Side-chain requirements for a nanobody against FliJ

A helical surface that mixes hydrophobic and charged side chains poses a double problem: a binder must cover the nonpolar groups while leaving nearby charges paired or solvated. The flagellar protein FliJ from Pseudochelatococcus presents such a surface, with leucines and a tryptophan set among acidic and basic residues. Nothing here has been assayed, and every structure and effect on binding is a model's prediction.

The target sequence is: MGDRLKKIERVVEVQRQLKRLTEWKLALLRRDEAGLRNAQQQLIGQLNDGSVHHGLFVGAMSRRLSRLSSEEEALRETGKALQARIVDESMRLKRTERLAQNMARDAEAHSERVGLERIVEAGVARKDDSLA

The starting nanobody is: EVQLAESGGGLVEPGGSLRLSCAASGRTFGIHIMGWGRQAPGKQRELVATINRGGSTFYVDSVKGRFTISRDNAKNTVYLQMNSLKPEDTAVYYCNAWSYYDVDPSGDSWGQGTQVTVSS

The two are predicted to dock like this:
Amino acid sequence: MGDRLKKIERVVEVQRQLKRLTEWKLALLRRDEAGLRNAQQQLIGQLNDGSVHHGLFVGAMSRRLSRLSSEEEALRETGKALQARIVDESMRLKRTERLAQNMARDAEAHSERVGLERIVEAGVARKDDSLA
Amino acid sequence: EVQLAESGGGLVEPGGSLRLSCAASGRTFGIHIMGWGRQAPGKQRELVATINRGGSTFYVDSVKGRFTISRDNAKNTVYLQMNSLKPEDTAVYYCNAWSYYDVDPSGDSWGQGTQVTVSS
Repeated sequence: MGDRLKKIERVVEVQRQLKRLTEWKLALLRRDEAGLRNAQQQLIGQLNDGSVHHGLFVGAMSRRLSRLSSEEEALRETGKALQARIVDESMRLKRTERLAQNMARDAEAHSERVGLERIVEAGVARKDDSLA
Repeated sequence: EVQLAESGGGLVEPGGSLRLSCAASGRTFGIHIMGWGRQAPGKQRELVATINRGGSTFYVDSVKGRFTISRDNAKNTVYLQMNSLKPEDTAVYYCNAWSYYDVDPSGDSWGQGTQVTVSS
């Protein structure tokens, strides 16, 4: 009984750490996604500024903008996957925490019943001695 | 897969400095972000600093201005310069390597850790 509870509590701790790492990964991805967005806005501003108007450079800048846009889209899609994973990990963690709490309550109730049975047995034994 | 080897930990007095190193070897092609996490006794592992291939950095607020992460792409090595160390910086420091497109954190690469102790 106690060994099973300790195993479940270890599972809870592992699940907590996994969720934290996934949240950390999402935060890093969101930061880099924002950086790609900023780089695109800067490049669009340069393309719209007629003072830097070179045919060959416009083509290269347009290809770079296309690459940045594709990378941002890929990070956005990965972010959706990470967010969905955090939801699943959160639900799994809550279920495991509830199981651990229920097992702890059951172990406590069992210990109380055993304690009461020993008190009753001791009381019966004293009665028998008295009658003797 | 990817192997990470940390070094540079040790014992230092408050206000002192240490420089951690982490060399990556193996299949390093898929690494987009390298960084450092730390775990103090009785606490959860936390992010400290990261750096991507382009040199963009991130720091947790508690180390901003004191820690500097840098990367040598030719050596597949990252460094963490830790200045103005405080007792609360005491932890095992873990190097990590991460791909944007690997959503399963159980597959992320972590080193074995190097102990940093800041005590008077």

Numbering is sequential along each chain and follows no antibody scheme. Initially, the binder's framework meets target R20 and W24, CDR2 meets L28 and R31, and CDR3 reaches residues including K25, D32, L75 and R85. Each trial modifies the running best, which at first is the starting design.

Assuming the binder acquires S99L in CDR3, the complex is predicted to be less stable. The serine has no consistent contact with the target, and the leucine variant cannot be placed reliably, so contacts do not explain the loss.

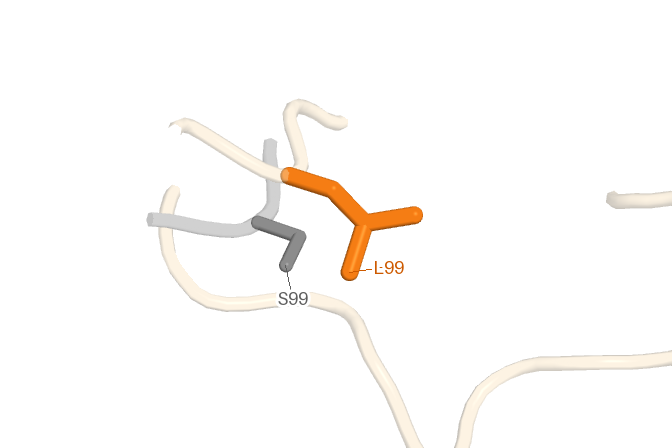
Close-up of S99L, with the old side chain gray and the new one orange; target residues, blue in other close-ups, are too distant to be drawn. Here and below, any dashes link polar atoms that lie close in one sampled model; the description keeps to bonds found in a majority of the models.

With Y100R in place in CDR3, the target is predicted to be engaged worse than by the running best. The tyrosine hydrogen-bonds to target D32 and lies against D32 and L75. Arginine could in principle pair with the aspartate, but the variant has no dependable pose, suggesting that a complementary charge does not replace the ring's fit.

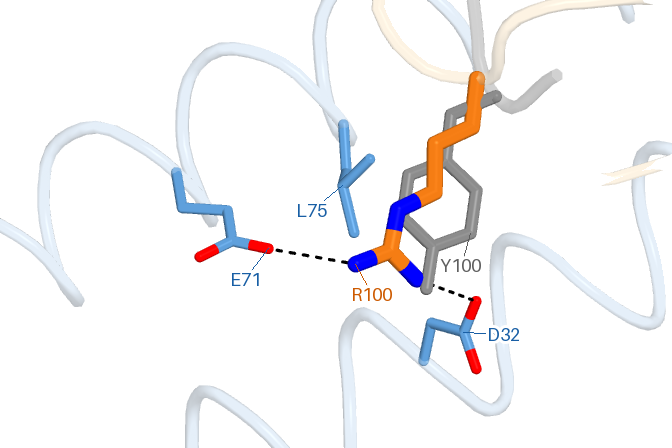
Close-up of Y100R with target D32, E71 and L75.

Following Y100F, this binder is expected to bind less tightly. Phenylalanine keeps the ring but lacks the hydroxyl, so loss of the hydrogen bond to target D32 is a plausible cause, although the variant's placement is too uncertain to confirm it.

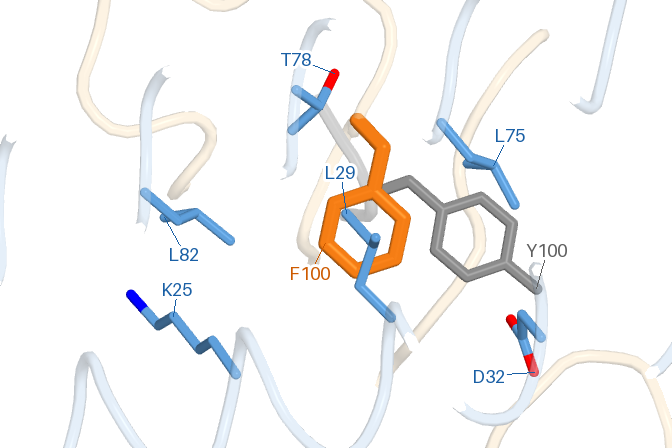
Close-up of Y100F with target residues including L29, D32 and L75.

If the binder acquires Y101M in CDR3, the modelled complex is less stable. The tyrosine rests against target A74, which a flat ring may cover better than a flexible chain. The methionine's own contacts cannot be assigned with confidence.

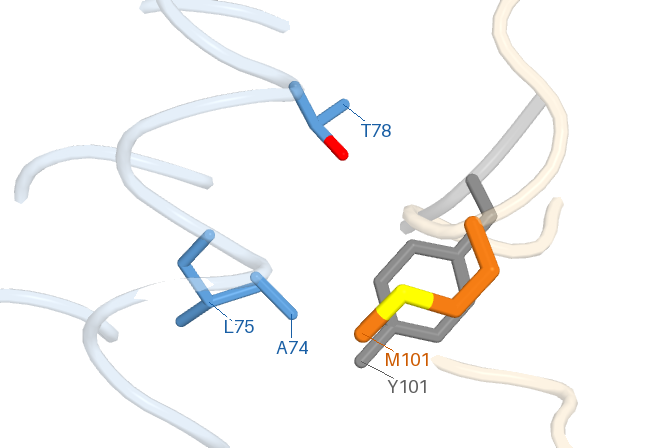
Close-up of Y101M with target A74, L75 and T78.

With F58R in CDR2, predicted engagement is better than that of the running best. Phenylalanine lies against target R31, whereas arginine lies along W24 and L28, despite the like charge of R31 nearby. Binder T50 gains a hydrogen bond to target W24, and binder L47 and Y100 reach target L21 and L28 respectively, while binder W98 leaves target L29. Better coverage of the hydrophobic patch probably outweighs the repulsion. F58R is carried forward.

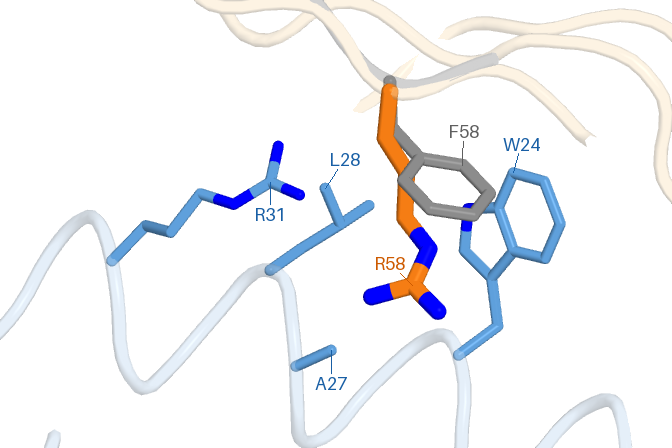
Close-up of F58R, with the old binder laid onto the new pose, showing target W24, A27, L28 and R31.

Following Y100K, Y101W and D104K together in CDR3, the binder is predicted to bind far less tightly. In the running best, the two tyrosines cover target L28, L29, A74 and L75, binder Y100 hydrogen-bonds to target D32, and binder D104 forms a salt bridge with target R85. Removing a ring and reversing a charge could both be costly, but the variant has no reliable placement and no single mutation can be blamed.

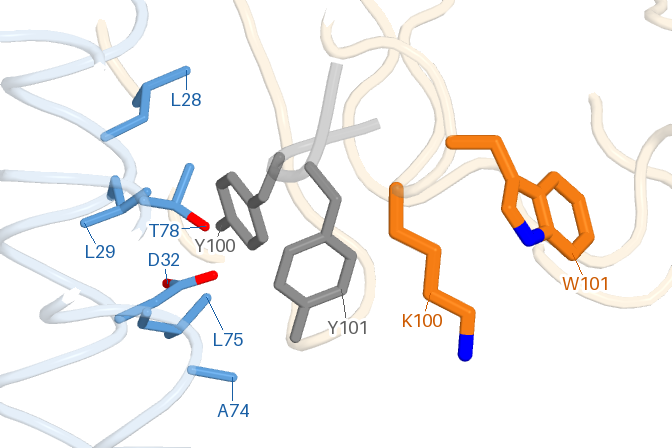
Close-up of Y100K and Y101W, laid onto the earlier design's pose, with target residues including D32, A74 and L75.

Assuming the binder acquires Y59T in CDR2, the complex is expected to be less stable. The tyrosine only grazes target W24, and threonine makes no lasting contact. Binder Q44 gains a hydrogen bond to target R20, while binder V103 loses its backbone hydrogen bond to target R85, so the cost may be indirect.

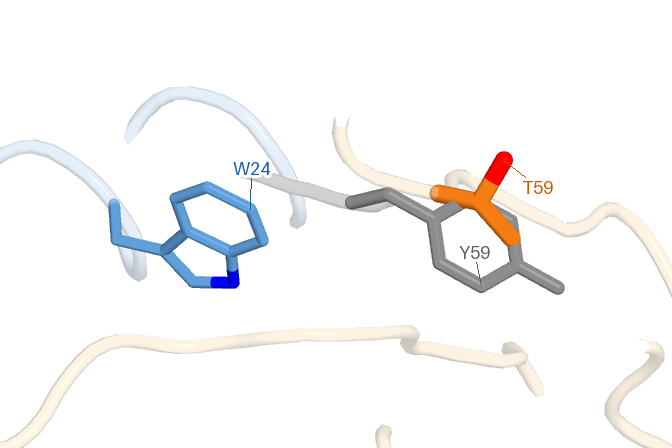
Close-up of Y59T with target W24.

With R58K, Y100H and P105V in place, the target is predicted to be engaged about as well as by the running best. Lysine keeps the arginine's contacts with target W24 and L28, adds A27 and remains near R31. Valine meets target L21, where proline met L18 and R85. Histidine gives up the tyrosine's contacts, but binder H32 in CDR1 now hydrogen-bonds to target D32, and binder W98 reaches target L21. Gains may offset losses, and the mutations are not retained.

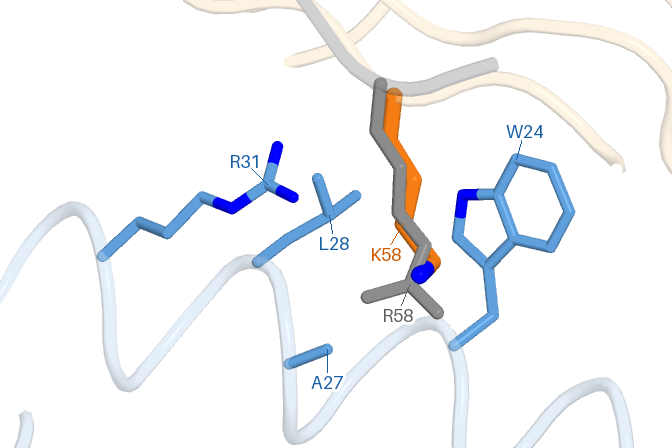
Close-up of R58K with target W24, A27, L28 and R31.

Following W98M, S99N and D102N in CDR3, the binder is expected to bind more tightly. Methionine keeps the tryptophan's contact with target K25 but not that with L28. Binder N99 brushes K25, and binder N102 makes a backbone hydrogen bond to it where the aspartate hardly made contact. The loop may fit better around this lysine, although the individual contributions cannot be separated. All three mutations join F58R in the running best.

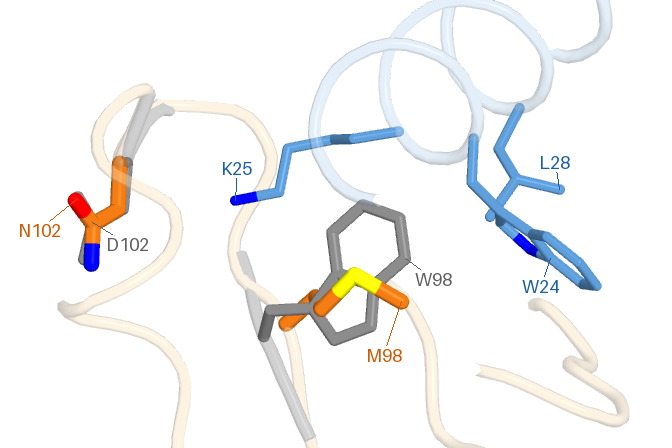
Close-up of W98M and D102N with target W24, K25 and L28.

If this updated binder acquires Y59T, the modelled complex is about as stable as before. Both side chains only skim target W24, while binder V103 gains contact with target A81 and R85. The earlier penalty for this mutation thus appears to depend on the surrounding sequence. It is not kept.

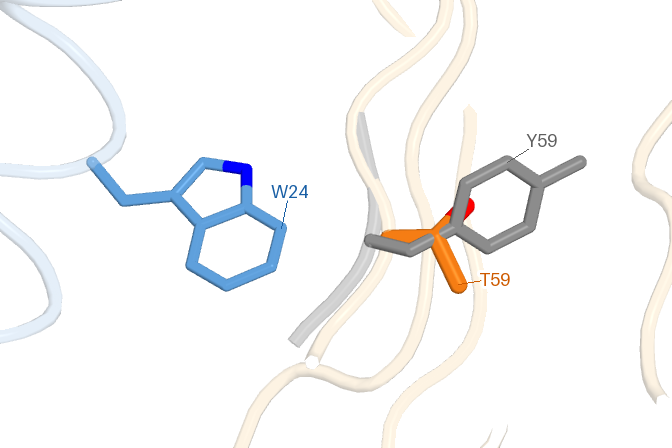
Close-up of Y59T beside target W24.

With Y59L instead, predicted engagement is about equal to that of the running best. Leucine is as marginal to target W24 as tyrosine, and binder Q44 loses contact with target Q17 at no evident cost. The binder keeps Y59.

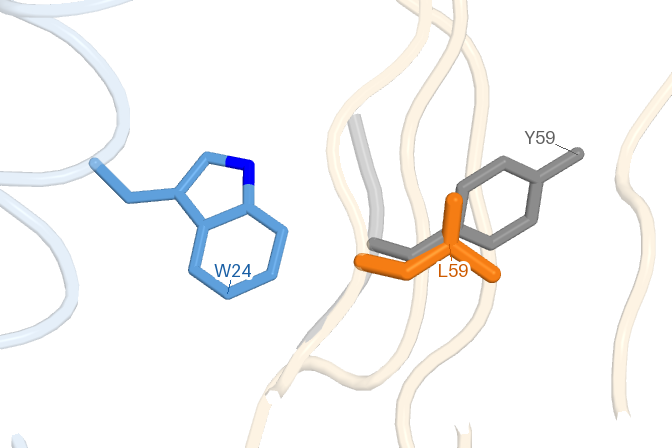
Close-up of Y59L with target W24.

Following D104W, the binder is predicted to bind far less tightly. Tryptophan still lies against target R85 but cannot form the aspartate's salt bridge. Either the lost charge or the added bulk could be responsible, and this trial alone does not distinguish them.

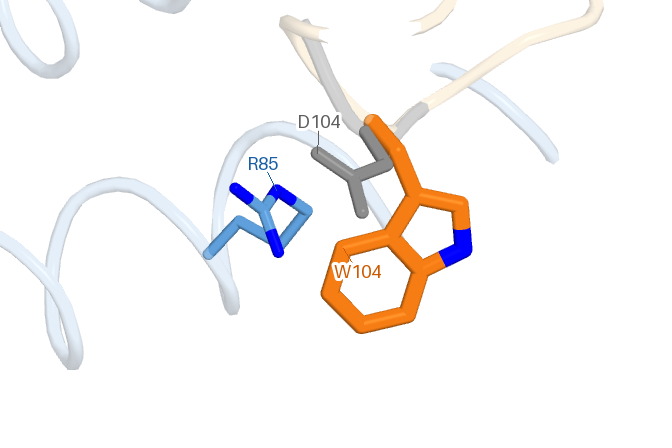
Close-up of D104W with target R85.

Assuming the binder acquires T50V in CDR2, the complex is computed to be more stable. Valine replaces the threonine's hydroxyl with a methyl group, giving up the hydrogen bond to target W24 while staying against W24 and L28. The pose shifts, and binder H32 gains hydrogen bonds to target D32 and E71. Binder Q44, L47 and T57 lose their respective interactions with target Q17, W24 and R31. The benefit may come from a better hydrophobic match, the new polar contacts, or both. T50V is carried forward.

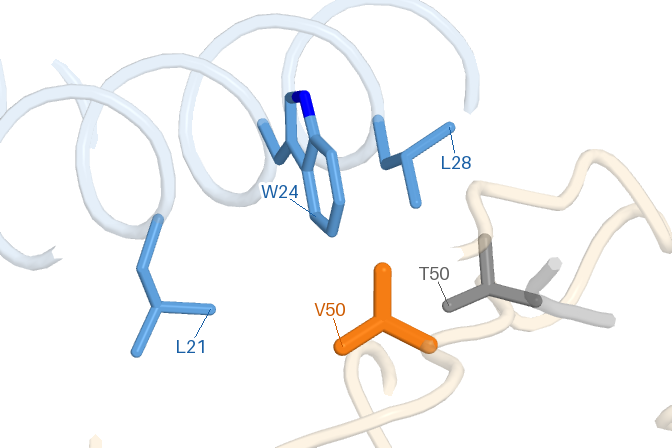
Close-up of T50V with target L21, W24 and L28.

With V103Y in CDR3, the target is predicted to be engaged far worse than by the running best. Valine sits among target A81, L82 and R85, whereas tyrosine lies against T78 instead, probably because it is too large for that niche. Binder V60 also leaves target W24. New contacts, including a salt bridge from binder R53 to target E71, do not compensate.

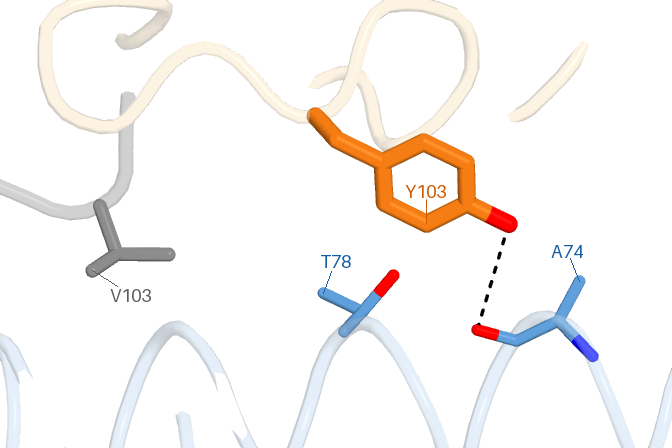
Close-up of V103Y, with the old binder laid onto the new pose, showing target A74 and T78.

Following D104Q, the binder is expected to bind about as tightly as the running best. The salt bridge to target R85 gives way to a glancing contact, but binder V103 gains a backbone hydrogen bond to R85 and binder P105 settles against it. The charge therefore seems replaceable when neighbours hold the arginine, which suggests that bulk contributes to the tryptophan's penalty. The binder keeps D104.

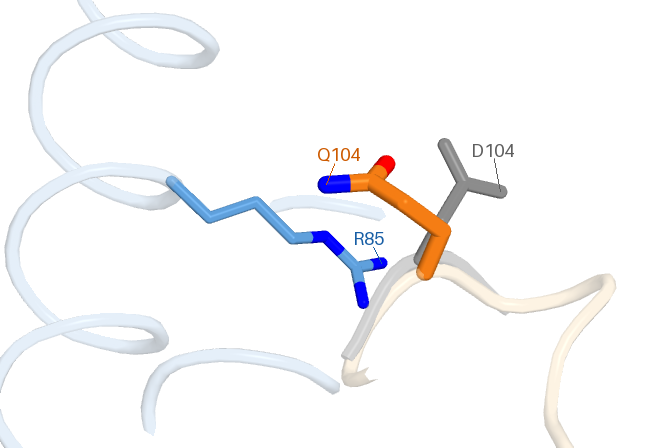
Close-up of D104Q with target R85.

The best design overall carries T50V, F58R, W98M, S99N and D102N. It is predicted to bind far better than the starting nanobody, and its interface is modelled with confidence.

Its sequence is: EVQLAESGGGLVEPGGSLRLSCAASGRTFGIHIMGWGRQAPGKQRELVAVINRGGSTRYVDSVKGRFTISRDNAKNTVYLQMNSLKPEDTAVYYCNAMNYYNVDPSGDSWGQGTQVTVSS

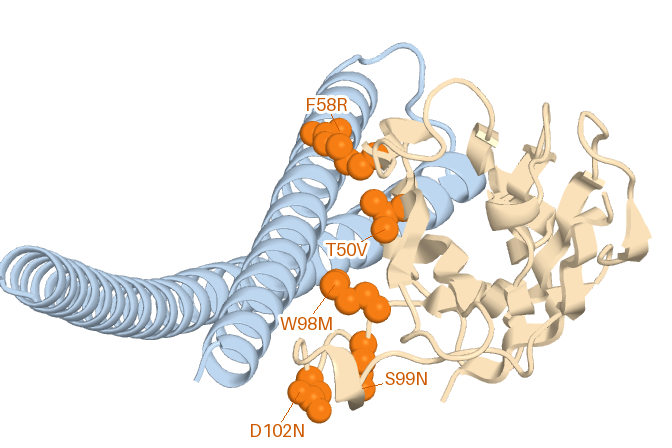
The whole final complex, with the target pale blue, the binder pale orange and the side chains that differ from the start as orange spheres.

The predictions favor a binder that covers target W24 and L28 with a small nonpolar residue at position 50 and a long side chain such as arginine at 58, supported by binder I33 and V60. They also favor hydrogen-bond partners for target D32. Binder Y100 serves at first, but in the best design it rests on target T78, and binder H32, N52 and the backbone of R53 and G54 supply the bonds.

In CDR3, the favored arrangement combines M98, N99 and N102, which are supported only as a set, with a salt bridge from binder D108 to target K25. A compact hydrophobic residue at 103 fits against target A81, L82 and R85, while aspartate or glutamine serves at 104. The predictions disfavor bulky aromatics at 103 and 104, leucine at 99, methionine at 101, and replacing Y100 when nothing takes over its bond to target D32.